# Side-chain swaps in a nanobody against an archaeal M67 family peptidase

The nanobody covered a patch of an archaeal M67 family peptidase where a helix lay beside strands and loops. Aliphatic and aromatic side chains gave this surface a hydrophobic centre, bordered by polar and charged groups. All structures and outcomes described here were computed rather than measured, and real binding may differ.

Target sequence: MRVSGKLVKKMVEHAREKAEEEEVCGIILGKNNRALMVMRATNTSENPEYIYSMSARDIIRASDTAEELGYEVIGFYHSHPCGSPVPSGIDVARATWDGAYYIILNLKGNIKAWRWQENKKRFSEEKLIIE

Starting nanobody: QVQLQESGGGLVQAGGSLRLSCAASRSDVRLHVFNWYRQPPGMQRELVATIIIYFVTNYADSVKGRFTISRDRARNTVYLQMNSLKPEDTGVYYCNAIRYYRYTGDTDDYWGQGTQVTVSS

Modelled complex:
């Protein structure tokens, strides 16, 4: 997965606004394996310190924006404020989109990319190329 | 003028499987959310599964792990794969689609006519 340093900075800034209080989440727009834009989403979870939930309205808005720009929704990002950039058991339980890209980051700026494999019910680590 | 046509219902023994289909007319109309509802005999219609766009899914607790909603964008069709069926899953299953208007916040709702699912013991 290819992502610009500018987009990485936007995701890290988003996570730092909520600090240790909440996981943040958002939507990645791009083409193929290249992230071209990120859009913040509101974490609507009742337990935002440990899990995230994303509204249908944010997902629909991102999908419409991608259509207008000639992009696609290619994945999501979220933060683990006090943890590692590794999928949690809840992330595994909730993922359903085969081949979707996931960017997970923490407040220290540690960041990893993953792909969901629906047939295996697991994330595989994806090489993250910051350019 | 968007029409939804359900198919794949029928009679099946407990433990069996069925795959419901919902074909949407008018591929030029952007439909954002698809739902499957069911109405058990003598009960109110209840939400079973949701797919947002073609990739975010949610399920009622009673069907998690047994049912899978999916969308085939090319065929303009949504599916409900129902495994490990129970007599409690008996009812009329309805496809619902929602179009969201970005600037006004309005929605259009579309409903199919339903397909009967009967699970015998």
């Amino acid at each position: 997965m290819r992502v610009s340093g500018k987009l990485v900075k936007k995701m890290v800034e988003h996570a730092r606004e909520k600090a240790e209080e909440e996981e943040v989440c958002g939507i990645i727009l791009g083409k193929n394996n290249r992230a071209l834009m990120v859009m913040r989403a509101t974490n609507t979870s009742e337990n935002p310190e440990y899990i995230y939930s994303m509204s249908a309205r944010d997902i629909i808005r991102a999908s419409d924006t991608a259509e207008e720009l000639g992009y696609e929704v290619i994945g999501f990002y979220h933060s683990h404020p006090c943890g590692s950039p590794v999928p949690s058991g809840i992330d595994v339980a909730r993922a359903t989109w085969d081949g979707a890209y996931y960017i997970i980051l923490n407040l220290k700026g540690n960041i990893k990319a993953w792909r969901w494999q629906e047939n295996k019910k697991r994330f595989s680590e994806e090489k993250l190329i910051i350019e | 003028q968007v029409q939804l046509q359900e198919s794949g219902g029928g009679l099946v023994q407990a433990g069996g499987s069925l795959r419901l289909s919902c074909a949407a007319s008018r591929s030029d109309v952007r439909l954002h959310v698809f739902n499957w509802y069911r109405q058990p005999p003598g009960m109110q219609r209840e939400l079973v599964a949701t797919i947002i766009i073609y990739f975010v899914t949610n399920y009622a607790d009673s069907v998690k792990g047994r049912f899978t909603i999916s969308r085939d964008r090319a065929r303009n069709t949504v599916y409900l794969q129902m495994n490990s069926l129970k007599p409690e899953d008996t009812g009329v299953y309805y496809c619902n689609a929602i179009r969201y208007y970005r600037y006004t916040g309005d929605t259009d709702d579309y409903w199919g006519q339903g397909t009967q699912v009967t699970v015998s013991s």

Numbering is sequential along each chain, not by an antibody scheme. Each trial was made from, and compared with, the best design so far, called the parent sequence.

## Ile53 to Val and Phe55 to Gly

Shrinking these two residues in CDR2, the second binding loop, put the design far behind in the prediction. Ile53 had rested against the target's Ile60 and Ser63, while Phe55 lay among its Ile59, Val73, Phe76 and Trp97, with a backbone hydrogen bond to its Thr96. The variant could not be placed reliably. Glycine presumably left the hydrophobic cluster unfilled, although this trial did not separate the swaps.

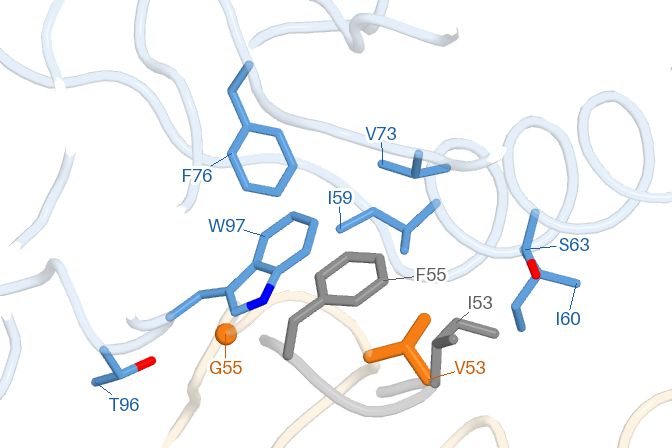
Phe55 to Gly and Ile53 to Val near target Ile59, Ile60 and Trp97, with old side chains gray, new ones orange and target residues blue. Here and below, any dashes link polar atoms that lie close in one sampled model; the description keeps to bonds found in a majority of the models.

## Phe55 to Val, Tyr100 to Ile and Arg102 to Asn

This variant was predicted to bind far worse. In the parent sequence's CDR3, Tyr100 had covered target Arg57 and Ile60, and Arg102 had formed a hydrogen bond to target Thr65 and a salt bridge to Glu68. With two rings and a charge gone, no dependable arrangement emerged.

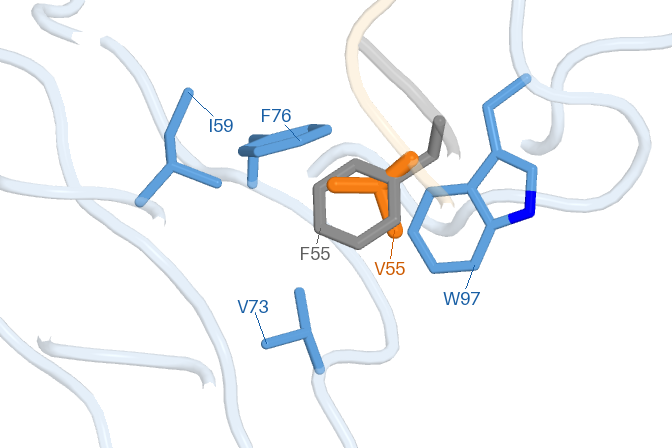
Phe55 to Val beside target Ile59, Val73, Phe76 and Trp97.

## Val33 to Ser, Phe55 to Leu and Arg102 to Gln

Together these swaps came out far behind, with the nanobody's placement uncertain. Val33, in CDR1, had only grazed target Ile60, making the other losses likelier causes: leucine lacks phenylalanine's flat face, and glutamine cannot form arginine's salt bridge.

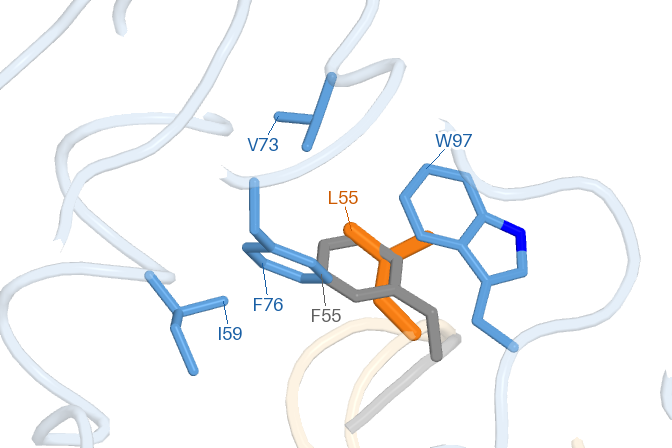
Phe55 to Leu among target Ile59, Val73, Phe76 and Trp97.

## Arg30 to Gly, Phe55 to Tyr and Tyr100 to Ile

The prediction put this combination far behind. Arg30, in CDR1, had made hydrogen bonds to target Ser63 and salt bridges to Asp64 and Glu67. No trustworthy complex was obtained to distinguish its loss from the added hydroxyl at position 55 or the missing ring at 100.

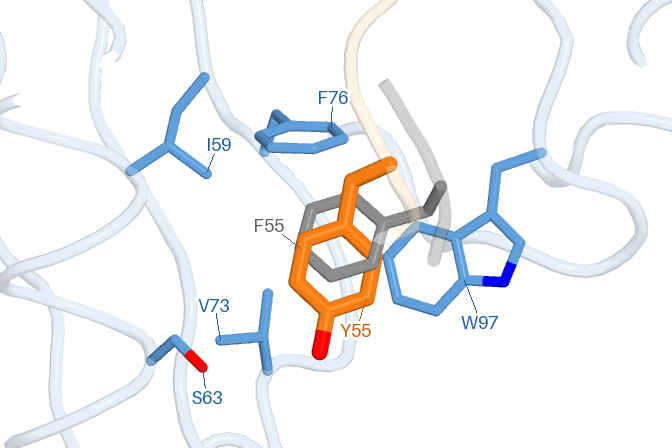
Phe55 to Tyr with target Ile59, Ser63, Val73, Phe76 and Trp97.

## Phe55 to Gly and Val56 to Leu

These adjacent CDR2 swaps were predicted to bind worse. Val56 had touched target Ile59, and the larger leucine apparently could not compensate for the ring removed next door. The new contacts remained uncertain.

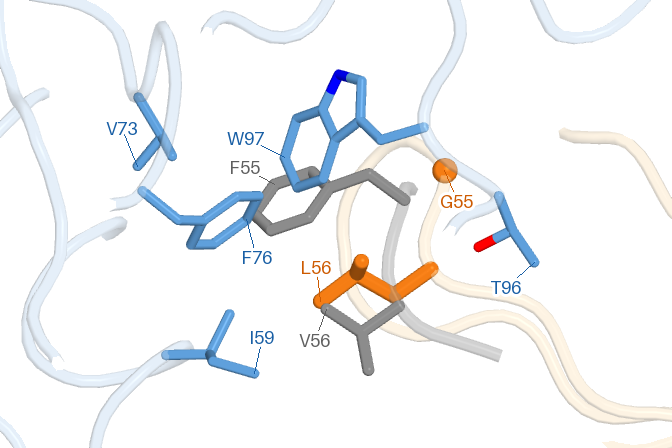
Phe55 to Gly and Val56 to Leu near target Ile59, Phe76 and Trp97.

## Ile53 to Val and Arg99 to Asn

This pair came out about level and was not kept. Val53 still reached target Ile60 and Ser63, and CDR3 position 99 made no lasting contact before or after, although binder Arg30 lost a hydrogen bond to Ser63. The tolerance of valine pointed to Phe55 to Gly as the first trial's main liability.

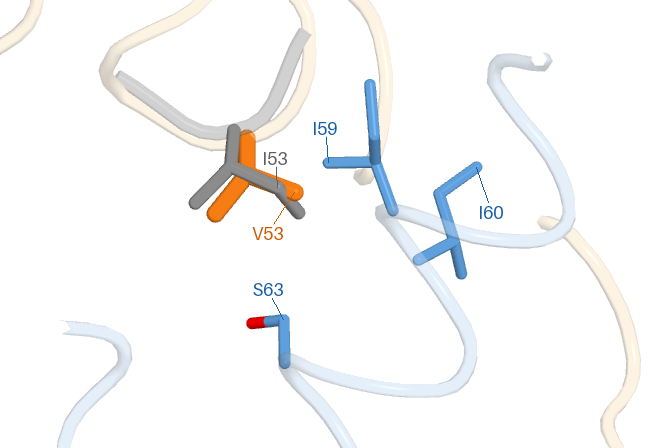
Ile53 to Val beside target Ile59, Ile60 and Ser63.

## Arg30 to Gly and Phe55 to Tyr

Predicted binding was essentially unchanged by these swaps, so the parent sequence stood. Tyr55 retained target Ile59, Val73 and Trp97 but lost Phe76 and the bond to Thr96. Gly30 made no steady contact, and binder His32 and Ile53 each lost an interaction. Perhaps in compensation, binder Arg102 gained a salt bridge to target Asp64, and Gly105 a backbone hydrogen bond to target Arg57. The fourth trial differed only by Tyr100 to Ile, which therefore explained the large drop in that background.

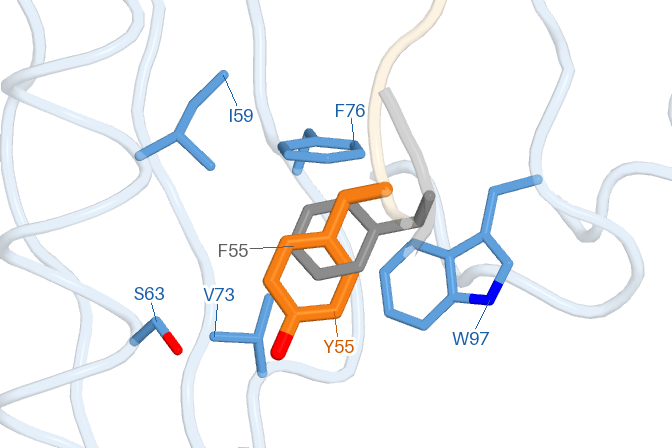
Phe55 to Tyr amid target Ile59, Val73, Phe76 and Trp97.

## Phe55 to Gln and Tyr100 to Lys

Replacing both rings with flexible polar chains left the design far behind in the prediction, without a credible placement. Amide and ammonium groups are costly to remove from water, and probably suited these largely hydrophobic sites poorly.

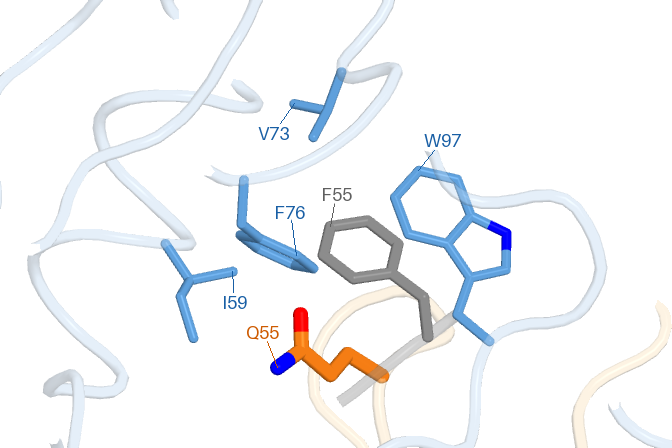
Phe55 to Gln, superimposed on the parent sequence's pose, near target Ile59, Val73, Phe76 and Trp97.

## Phe55 to Met and Tyr100 to Lys

This variant, too, was predicted to bind far worse, and its position was unresolved. Methionine preserved hydrophobicity, but could not be judged apart from the lysine, whose charge may have been repelled by target Arg57.

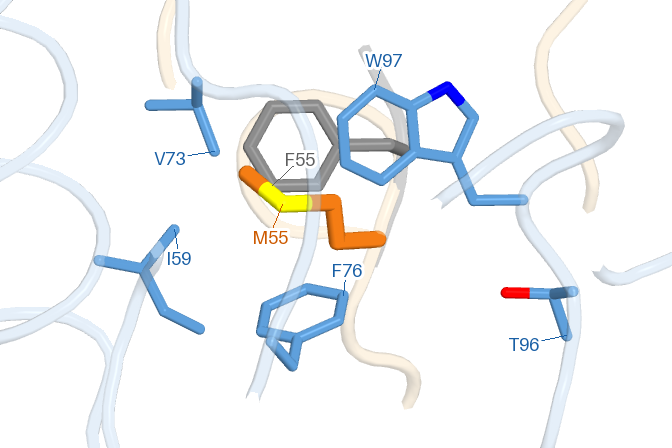
Phe55 to Met with target Ile59, Val73, Phe76, Thr96 and Trp97.

## Ile53 to Ser and Gly105 to Asp

These swaps came out ahead in the prediction, and both entered the parent sequence. Ser53 traded nonpolar packing for a hydrogen bond to target Ser63. In CDR3, position 105, previously unengaged, and Tyr101 gained backbone hydrogen bonds to target Arg57, whose charge may also have favored a nearby aspartate. Binder Val56 reached target Phe76, while Arg30 and His32 of CDR1 each lost a hydrogen bond. Neither swap could be credited alone.

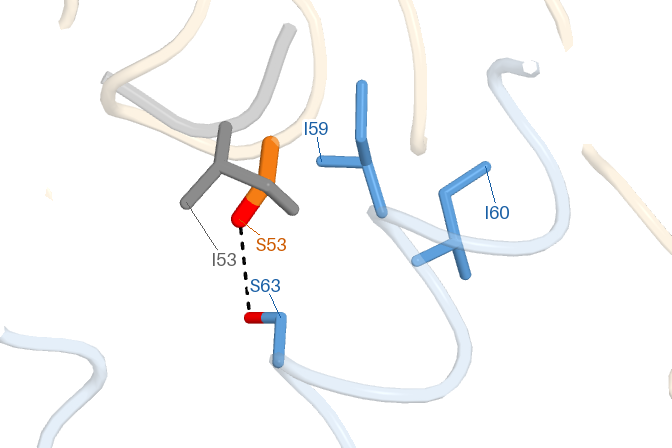
Ile53 to Ser beside target Ile59, Ile60 and Ser63.

## Val56 to Phe, Ile98 to Lys and Thr107 to Ile

Better binding was predicted for this trio, which was carried forward. Phe56 met target Ile59 and Phe76 as valine had, perhaps covering them more fully. In CDR3, position 98 still lacked steady contact and 107 still only brushed target Arg57. New hydrogen bonds joined the binder's Thr57 backbone to target Thr96, and framework Lys64 to the backbone of target Ala93.

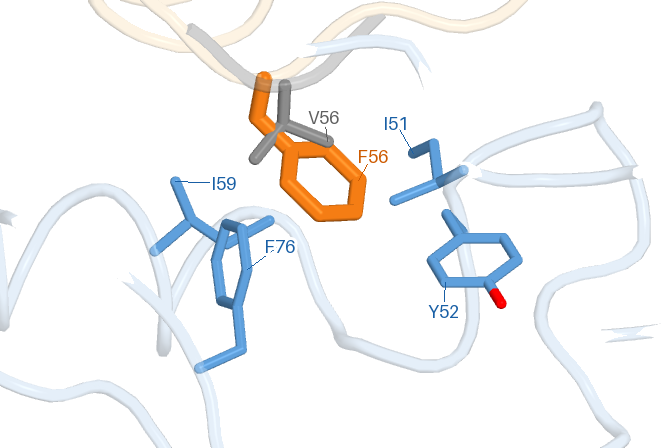
Val56 to Phe near target Ile51, Tyr52, Ile59 and Phe76.

## Val33 to Ile and Tyr100 to Ile

With these two isoleucines, the design fell far behind in the prediction. Position 33 remained marginal, while Ile100 kept target Arg57 and Ile60 but lost Ala56, which tyrosine now reached. The contact change was modest for such a drop, but the earlier comparison again implicated the lost tyrosine.

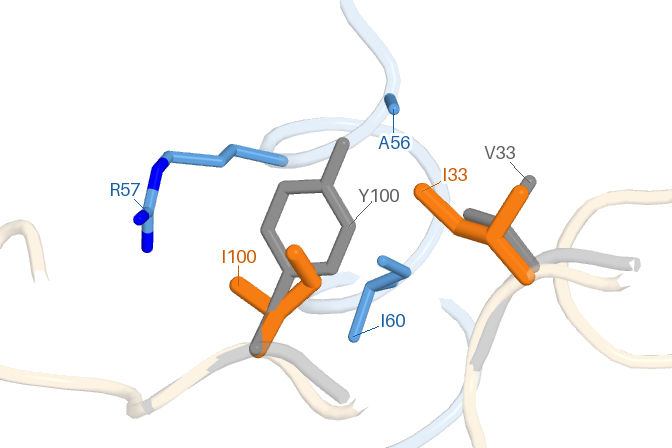
Tyr100 to Ile and Val33 to Ile with target Ala56, Arg57 and Ile60.

## Tyr54 to Ala and Asp106 to Tyr

This pair was predicted to bind worse. Alanine removed Tyr54's faint contact with target Ser63 and Val73, and position 106 only skimmed target Arg57 either way. Binder Ser53 lost its hydrogen bond to Ser63, so Tyr54 may have helped to position CDR2, although losing a negative charge near Arg57 could also have mattered.

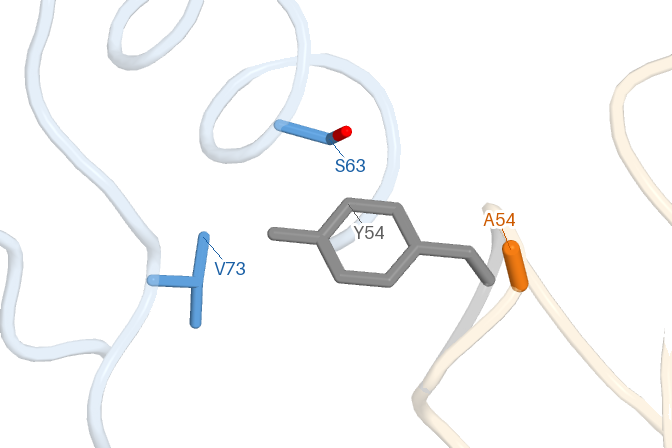
Tyr54 to Ala near target Ser63 and Val73.

## Ser53 to Leu and Tyr101 to Phe

The design with these swaps came out behind. Leu53 exchanged the hydrogen bond to target Ser63 for packing against Ile59 and Ile60, and Phe101 lacked the backbone bond to target Arg57. Binder Phe55 also lost target Phe76, suggesting that leucine had displaced CDR2.

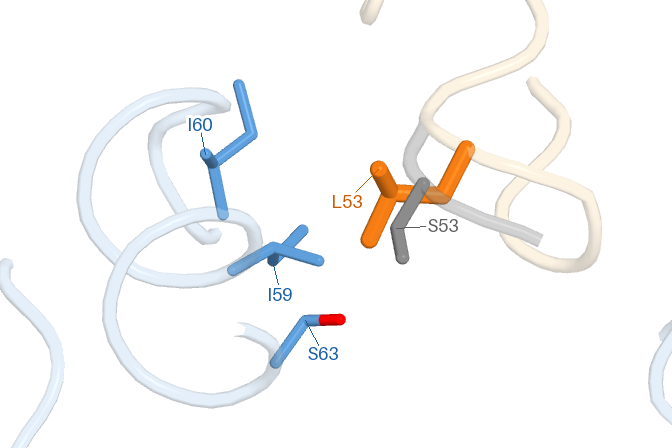
Ser53 to Leu beside target Ile59, Ile60 and Ser63.

## His32 to Asp and Tyr101 to Phe

The prediction placed this pair ahead, and both swaps were kept. Asp32, in CDR1, leaned on target Ile60 as histidine had. Phe101 this time preserved the backbone bond to target Arg57, which required no hydroxyl. Binder Arg102 lost its salt bridge to target Glu68, and the contacts did not explain the gain.

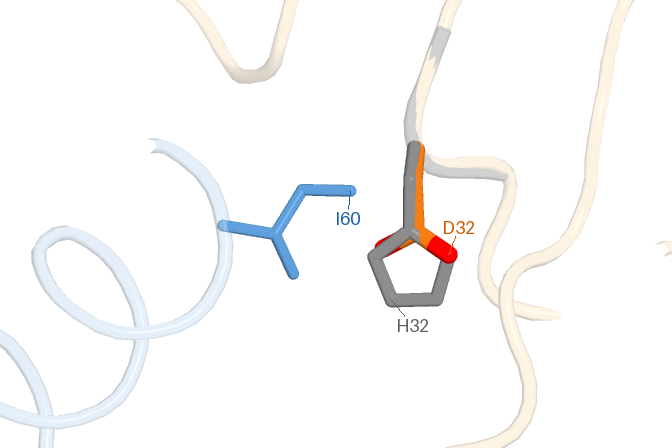
His32 to Asp next to target Ile60.

## The resulting design and its interface

The best design combined His32 to Asp, Ile53 to Ser, Val56 to Phe, Ile98 to Lys, Tyr101 to Phe, Gly105 to Asp and Thr107 to Ile. It was predicted to bind far better than the start, with a confidently modelled interface.

Final nanobody: QVQLQESGGGLVQAGGSLRLSCAASRSDVRLDVFNWYRQPPGMQRELVATIISYFFTNYADSVKGRFTISRDRARNTVYLQMNSLKPEDTGVYYCNAKRYFRYTDDIDDYWGQGTQVTVSS

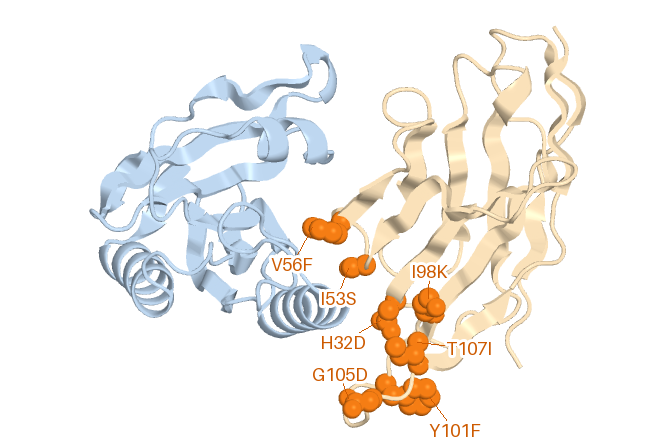
The final complex, with the target pale blue, the binder pale orange and side chains differing from the start as orange spheres.

The predictions favored aromatic side chains over the target's hydrophobic centre: binder Phe55 against Ile59, Val73, Phe76 and Trp97, Phe56 against Met54, Ile59 and Phe76, and Tyr100 across Ala56, Arg57 and Ile60. Around these, they favored a small hydrogen-bonding residue at position 53 facing target Ser63, and CDR3 backbone groups presented to target Arg57. Binder Thr57 bonded to target Thr96, while Arg30, Arg102 and framework Arg73 paired with the target's acidic border of Asp64, Glu67 and Glu72, although Arg30 was dispensable in one variant.

The clearest change to avoid was removing the ring at position 55 or 100, since every such variant came out behind, albeit always with accompanying swaps. Leucine at 53 and alanine at 54 also appeared unfavorable, each on the evidence of a single paired trial.